How does a small helical protein hold on to a surface that is partly oily and partly polar? The site here mixes aromatic and aliphatic side chains with hydroxyls and acids. A binder must cover the former while replacing the hydrogen bonds that the latter would otherwise make with water.

The target is a polymerase nucleotidyl transferase domain-containing protein from an unclassified Chloroflexota bacterium: MSQIMLSIILDELRAKVSDLFGEQLESVILYGSHARGDARTDSDIDILIILLYDFDYFQMVNKVSYLTSEISLKYGVVISSAFITKEEFDQLRTPFLINIKQEGILV

The starting design is an 89-residue minibinder: DDERKEIAVLKDKIVQLMRYLIFRGEIASSSSFRRRIRRRQFAALHERVYRMRFAGTTSAEPLRDLVEALEGAIREFDAEADDDDDDDD

Here is the predicted structure of the unmutated complex.
């Protein structure tokens, strides 16, 4: 997948996520192989969605799955989304989150 | 067609649920030992998700079953994570 195509997909994703969450959305971060620059053609697009307030994860998955499935069908990609509150993202110091803070690209 | 769209939505939901389970497992513990143990706990579900992606699916029923299994695993994981996060009460 070209960097131009990735940029188009990420722009559409951010716009749709922003419309869905409004002021609850703090940021969207690309991480994983696409952020590192070592993605293979069939690599998932790994997205972290940071929200300001607590959320019900099952309700969140239902809202987001419709949105991401449309993009996935349109471009032939797999989007893998994770969710965290801003408070957790700032406070937790696990190696996984440290890597995202170092490698992640603001969408 | 409607079933093709439902399959796509279910596949996407499965990806999101599996990502949540892995992600929460990775951030729930300060210990690399516990994180390795959690990865083993999820291995069977991860294999089912992998097979769903590569074996092809022409009906929604197996995907709904996998969604239910993932949701059950998340509920059990969240109950355990709450215990780990408490102040020793």
């Amino acid at each position: 997948m070209s960097q131009i195509m990735l940029s188009i997909i990420l722009d559409e994703l951010r716009a749709k996520v922003s419309d869905l969450f409004g002021e609850q959305l703090e940021s969207v971060i690309l991480y994983g192989s696409h952020a590192r620059g070592d993605a293979r053609t069939d690599s998932d697009i790994d997205i972290l969605i940071i929200l300001l307030y607590d959320f019900d994860y099952f309700q969140m998955v239902n809202k987001v799955s419709y949105l991401t499935s449309e993009i996935s069908l349109k471009y032939g990609v797999v989007i893998s989304s994770a969710f965290i509150t801003k408070e957790e993202f700032d406070q937790l110091r696990t190696p996984f989150l440290i890597n995202i803070k170092q490698e992640g690209i603001l969408v | 067609d409607d079933e093709r769209k439902e399959i796509a939505v279910l596949k996407d939901k499965i990806v999101q649920l599996m990502r949540y389970l892995i992600f929460r497992g990775e951030i729930a513990s300060s210990s690399s030992f516990r994180r390795r143990i959690r990865r083993r706990q999820f291995a069977a579900l991860h294999e089912r998700v992998y097979r769903m992606r590569f074996a092809g699916t022409t009906s929604a029923e197996p995907l709904r079953d996998l969604v239910e299994a993932l949701e059950g695993a998340i509920r059990e994981f969240d109950a355990e994570a709450d215990d780990d996060d408490d102040d020793d009460d």

All structures and outcomes here come from computer prediction, and none has been checked by experiment. A script chooses the mutations, always in the binder, and each design is made from and compared with the current lead, initially the starting design.

What does A8L+Y20E do? Both positions lie on the binder's first helix, where A8 grazes the target's S69 and Y20 rests against its Y57. The design ranks worse and cannot be placed reliably on the target. Trading an aromatic contact for a charge may be costly, though the larger leucine could also be responsible.

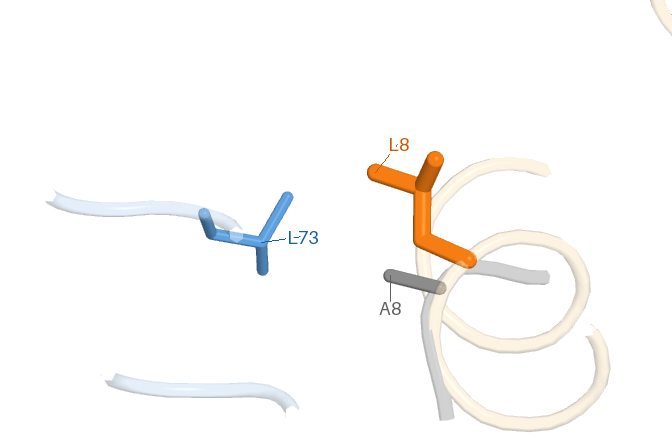
A8L is overlaid on the earlier pose near target L73, with the old side chain gray, the new one orange and target residues blue. Dashes in these pictures mark polar contacts in a single prediction; the text goes by what most predictions agree on, which may be fewer bonds.

How about R19P+R24K+I27H+I74Q? R19 forms a salt bridge with the target's D46, R24 brushes its E88, I27 meets its L92 and T94, and I74, on the fourth helix, touches its F58. Predicted affinity decreases, and the binding mode becomes uncertain. Proline removes a charge and tends to break helices, making it one plausible cause among several.

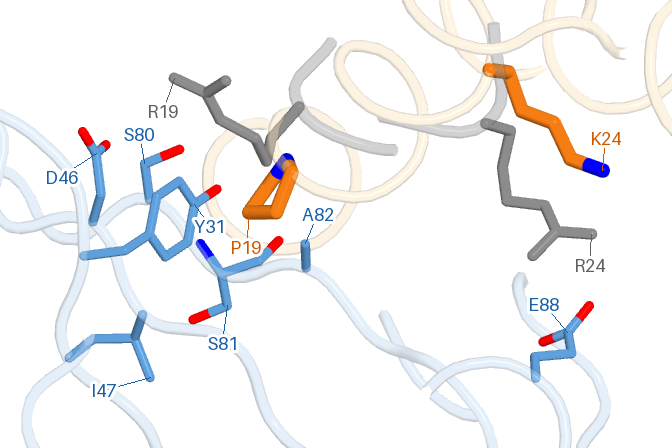
R19P and R24K are overlaid on the earlier pose near target D46, S80 and E88.

Does D12T+Y20W change anything? D12 hydrogen-bonds to the target's T68, and Y20 lies against its Y57. The ranking stays about level, so the current lead stands. T12 touches target S65 instead, W20 keeps the Y57 contact, and binder Q16 loses its hydrogen bonds to the backbone of target I79 and S81. The aspartate appears dispensable.

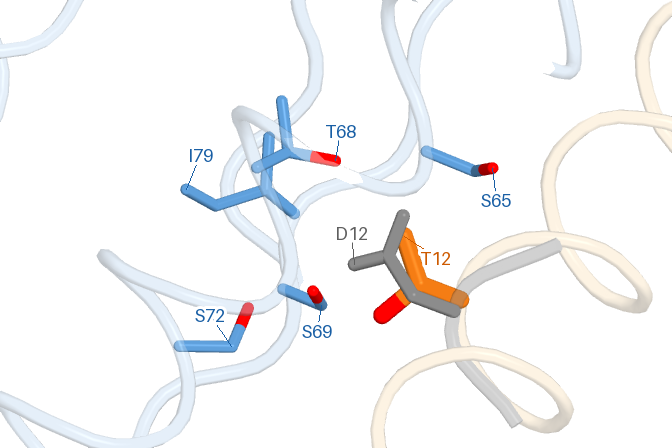
D12T is shown with target S65, T68 and S69.

What follows from Y20F+E71D, which trims a hydroxyl from the ring against target Y57 and shortens a fourth-helix side chain touching target F58? The result is a predicted loss, with no dependable placement. Either change could disturb the fit around these aromatics, but there are no reliable contacts to tell us which.

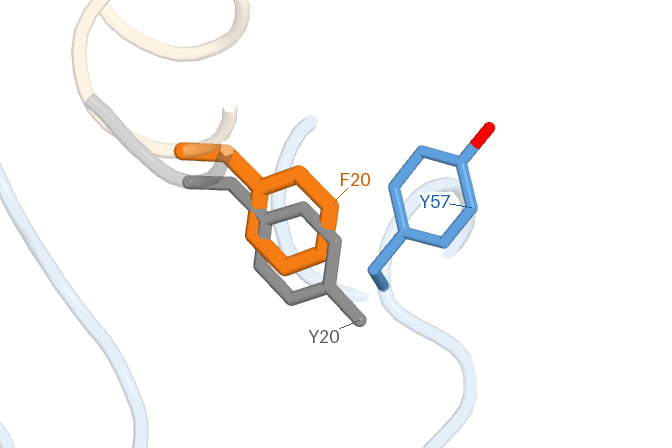
Y20F is shown beside target Y57.

Where does V9L+R19K take us? V9 touches the target's S69, while R19 pairs with its D46 and hydrogen-bonds to its S80. Predicted affinity increases, and this becomes the current lead. L9 reaches target S65 and Y66, and K19 keeps the salt bridge while bonding to target Y31. Better nonpolar coverage, a better-placed charge or both may account for it.

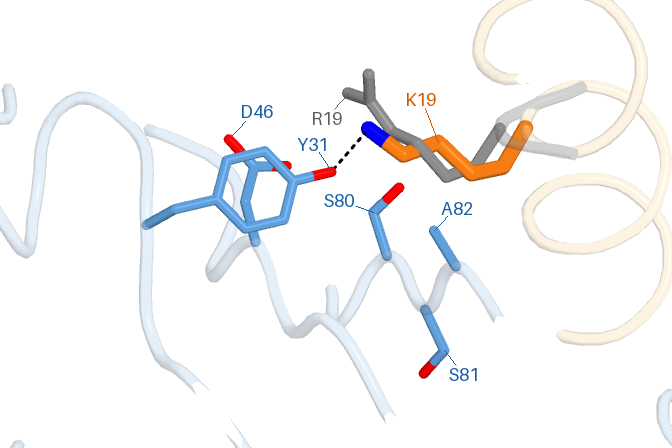
R19K is shown with target Y31, D46 and S80.

Next, what of L17M+E26Q? L17 sits against the target's F58 and V61, and E26 against its F96. The design ranks better and both mutations are carried forward. M17 still meets F58, Q26 still meets F96, and binder Q16 picks up a hydrogen bond to target S81. A neutral amide may suit an aromatic neighbor better than an acid, although the contacts explain little.

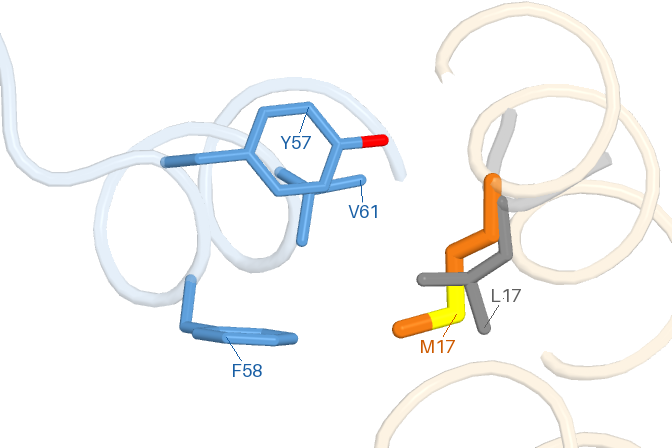
L17M is shown with target Y57, F58 and V61.

How does Q16I+E80K fare? Q16 touches the target's V61 and hydrogen-bonds to its Y57, I79 and S81, largely through backbone atoms, while binder E80 has no lasting contact. The pair brings a predicted gain and joins the current lead. I16 nestles against target V61, V64 and S65, and binder D12 gains a bond to target S72. K80 stays clear of the interface, so burial of isoleucine among valines is the likelier, though unproven, cause.

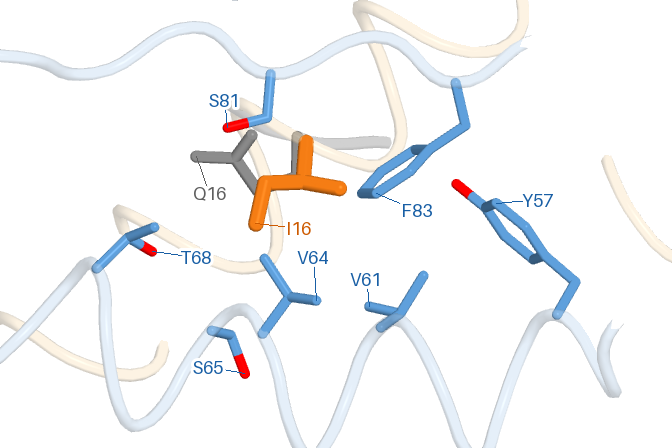
Q16I is shown with target V61, V64, S65 and S81.

What happens with L9S+I74W? L9 covers the target's S65, Y66 and S69, and I74 lies against its Y57 and F58. Predicted affinity decreases sharply. S9 hardly reaches its neighbors, whereas W74 keeps both aromatic partners. Serine probably leaves the patch exposed, though the bulky tryptophan may also shift the binder.

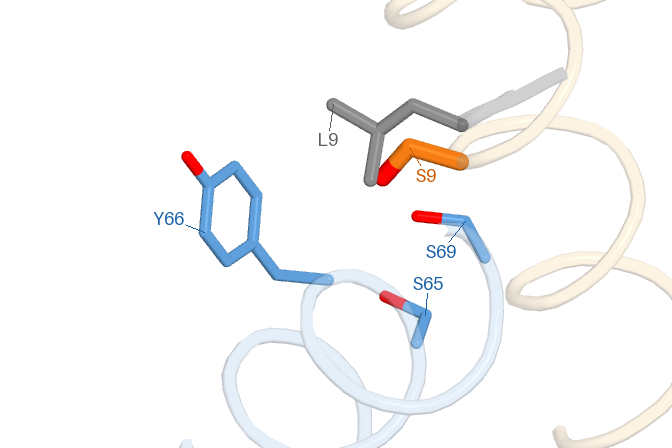
L9S is shown with target S65, Y66 and S69.

And Y20W+Q26N, at the residues touching target Y57 and F96, respectively? This design ranks far worse. Both contacts persist, so they offer no explanation. W20 appeared earlier without a net cost, which casts suspicion on the shorter N26, but that was in a different background.

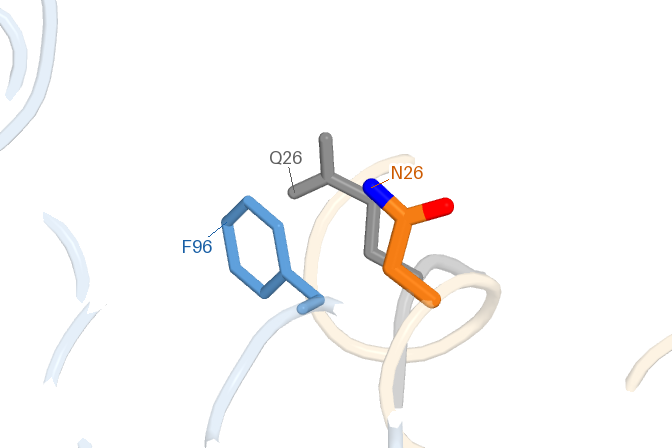
Q26N is shown beside target F96.

What is the effect of R24K+R53Y? In the current lead, R24 forms a salt bridge with target E88 and bonds to the backbone of target F83. R53, on the third helix, pairs with target D44 and touches V78. The predicted loss is large. K24 only skims E88, and Y53 retains just V78. Losing the salt bridges is a likely reason, since arginine's long, forked tip is well suited to reaching carboxylates.

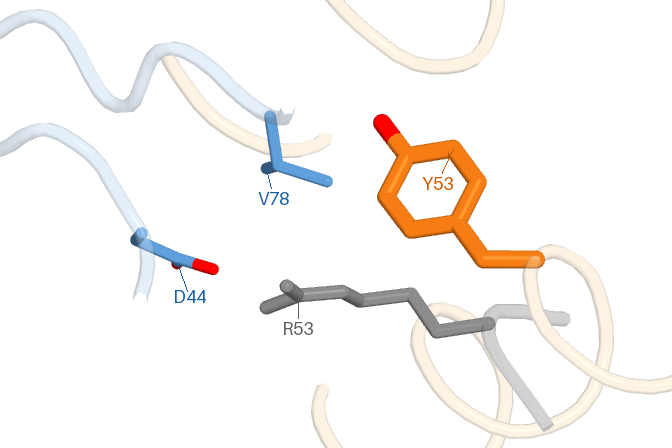
R53Y is shown with target D44 and V78.

How does the interface respond to K19R+F23A? K19 engages the target's Y31 and D46, and F23 sits among its L48, A82, I84 and F96. Predicted affinity falls steeply, and no trustworthy pose emerges. Alanine probably leaves a hollow where the ring was, although the return to arginine may contribute.

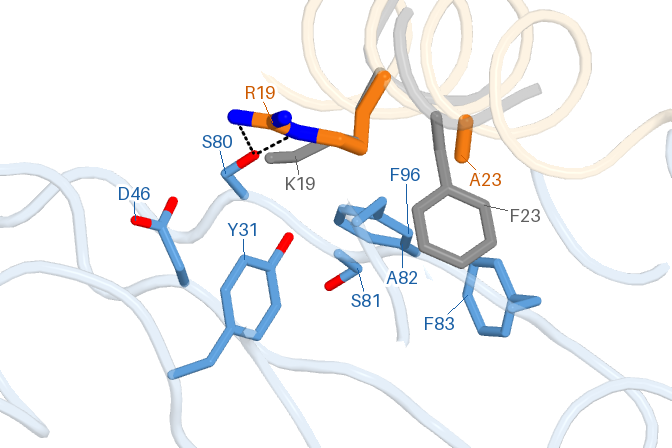
K19R and F23A are shown with target Y31, D46, A82 and F96.

What comes of A8V+L9S? A8 touches the target's L73, and L9 spans its S65, Y66 and S69. The design ranks far worse, with its position on the target unresolved. Serine at position 9 again accompanies a large drop, which suggests a need for bulk there, though valine is also a poorer helix former than alanine.

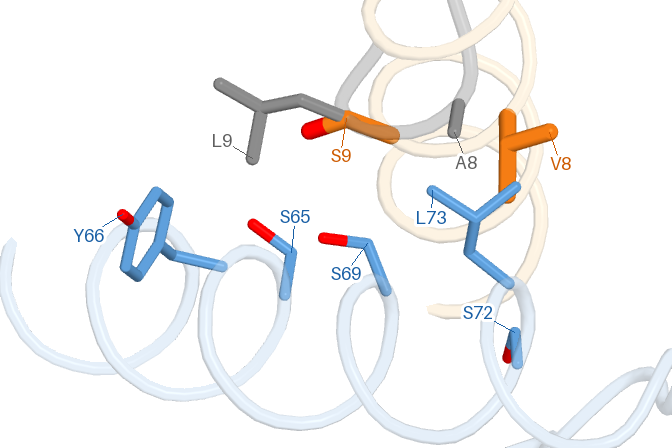
L9S and A8V are shown with target S65, Y66, S69 and L73.

What about K13N+R24Y? K13 lies along the target's V61 and S65 and hydrogen-bonds to its N62, while R24 holds its E88 and the backbone of F83. A large predicted loss follows, and the pose is unreliable. Asparagine lacks lysine's reach and tyrosine lacks arginine's charge, so either could be the cause.

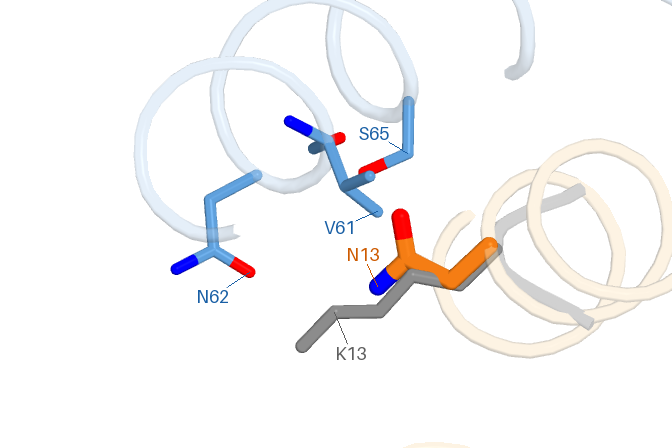
K13N is overlaid on the earlier pose near target V61, N62 and S65.

What does K5R+L9Y+D12A+F23H bring? K5 has no stable partner, L9 covers target S65, Y66 and S69, D12 bonds to target T68 and S72, and F23 sits by target I84 and F96. Predicted affinity increases, and the current lead takes all four mutations.

R5 forms a salt bridge with target E70 and touches L73. Y9 keeps S65 and Y66 while hydrogen-bonding to target N62, and A12 rests on S65. H23 bonds to target T94 and lies against F96 and L97. Rings that can also hydrogen-bond seem to suit this mixed surface, but no single mutation can take the credit.

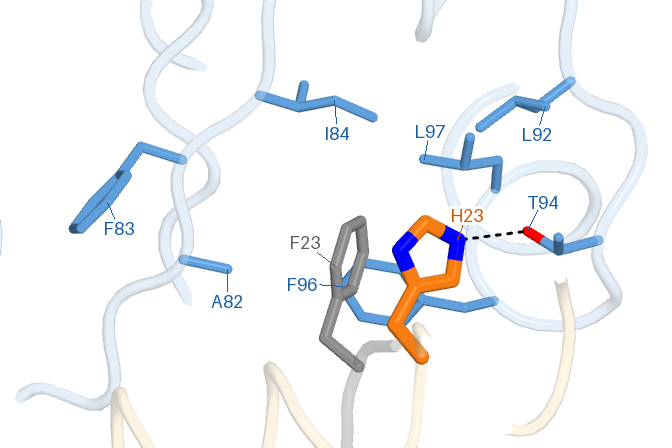
F23H is shown with target I84, T94, F96 and L97.

How does Y9M+A12Q+I74N+R75K compare? Y9 bonds to the target's N62, A12 touches its S65, I74 meets its Y57 and F58, and R75 also leans on F58. It ranks far worse. M9 loses the N62 bond, N74 draws away from the aromatics, and binder K13 loses a backbone hydrogen bond with S65. K75 keeps F58 and Q12 gains a bond to target T68, which apparently cannot offset the losses.

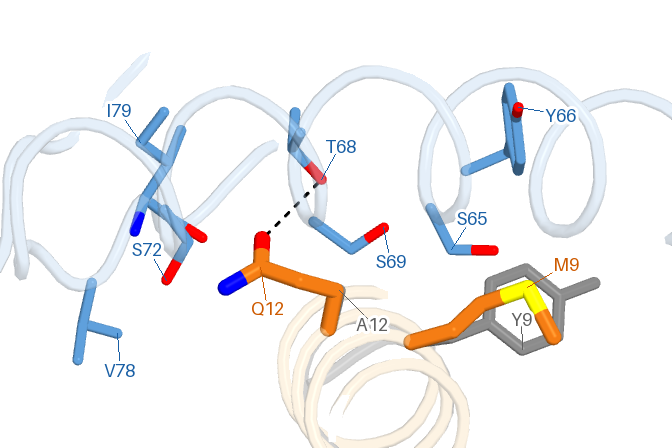
A12Q and Y9M are shown with target S65, Y66 and T68.

What does Y9K+R53Y do, given that Y9 bonds to target N62 and R53 pairs with target D44? Predicted affinity decreases. K9 still lies along target S65 and Y66, and Y53 touches target V78, but both polar links are gone, as is binder K13's backbone bond with S65. Nonpolar contact alone seems not to replace them.

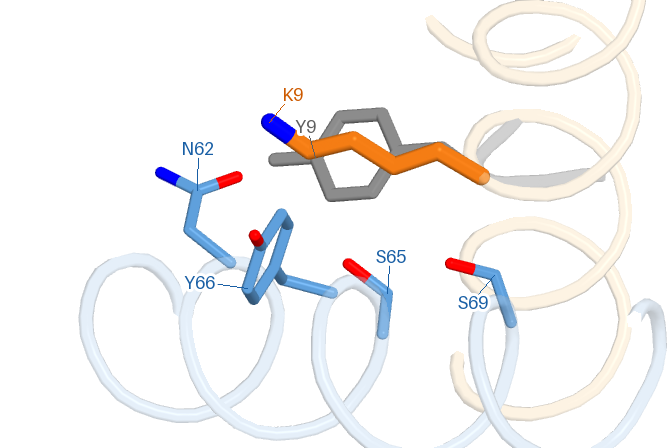
Y9K is shown with target N62, S65 and Y66.

And I16K+R75A? I16 is surrounded by the target's V61, V64, S81 and F83, and R75 rests on its F58. The outcome is a large predicted loss. K16 keeps those neighbors and adds hydrogen bonds to target Y57, T68 and S81, while A75 scarcely reaches F58. Burying a charge may cost more than the bonds repay, and uncovering F58 may add to the penalty.

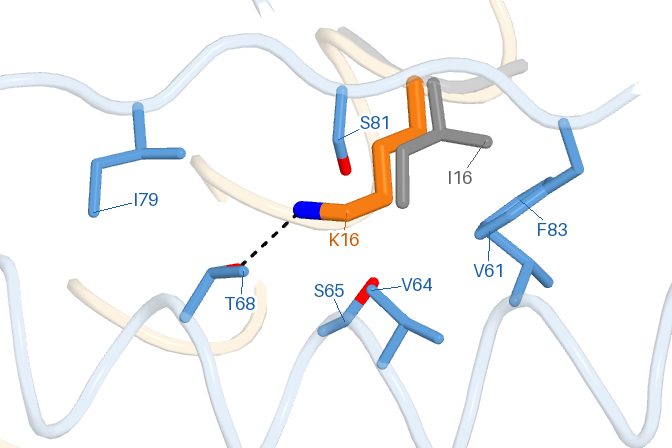
I16K is shown with target V61, V64, T68, S81 and F83.

Where does A8L+R24V land? A8 touches the target's L73, and R24 now only grazes its E88. The design ranks worse. L8 keeps L73, and V24 has no persistent partner. So small a change in contacts explains little, though even a loose charge pairing with E88 may be useful.

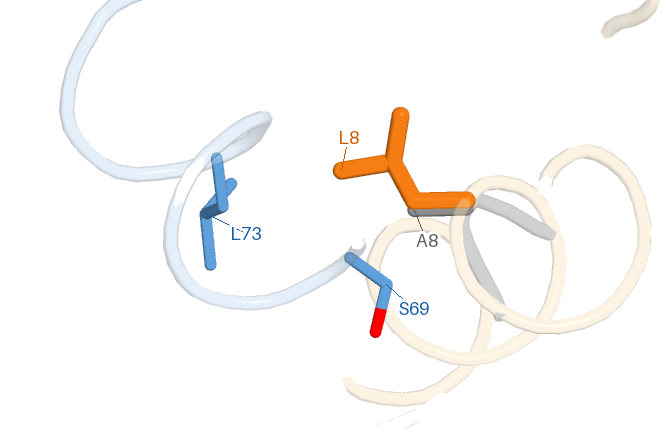
A8L is shown with target S69 and L73.

The best design overall therefore carries K5R+V9Y+D12A+Q16I+L17M+R19K+F23H+E26Q+E80K. It ranks far better than the start and has a confidently predicted interface.

Its sequence is: DDERREIAYLKAKIVIMMKYLIHRGQIASSSSFRRRIRRRQFAALHERVYRMRFAGTTSAEPLRDLVEALEGAIREFDAKADDDDDDDD

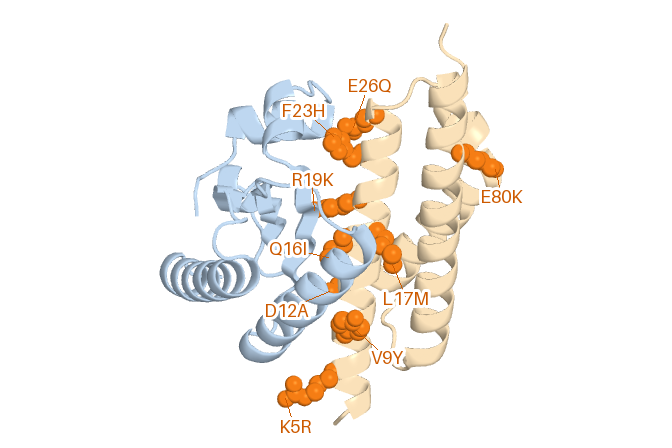
The final complex shows the target in pale blue and the binder in pale orange, with side chains that differ from the start as orange spheres.

What, then, does this target want? The predictions favor a binder whose first helix carries most of the interface, with a nonpolar center: isoleucine at 16 against target V61, V64 and F83, and methionine at 17 beside it. Around that center they favor rings with polar groups, namely Y9 at the target's N62 and Y66, Y20 at its Y57, and H23 at its T94 and F96. Small alanines suit positions 8 and 12, and Q26 and I27 cover the target's surface from L92 to F96.

The favored designs also place positive side chains near the target's acids, with R5 at E70, K19 at D46, R53 at D44 and R24 near E88, while K13 reaches target N62. From the fourth helix, E71, I74 and R75 cover target F58.

The predictions argue against very small residues at 9 or 23, a charge at 16 or 20, proline within the first helix, enlarging A8, shortening K13 or Q26, and replacing R24, R53, I74 or R75. Because the mutations always came in groups, these preferences are inferences from combinations, and whether any of the designs really binds remains unknown.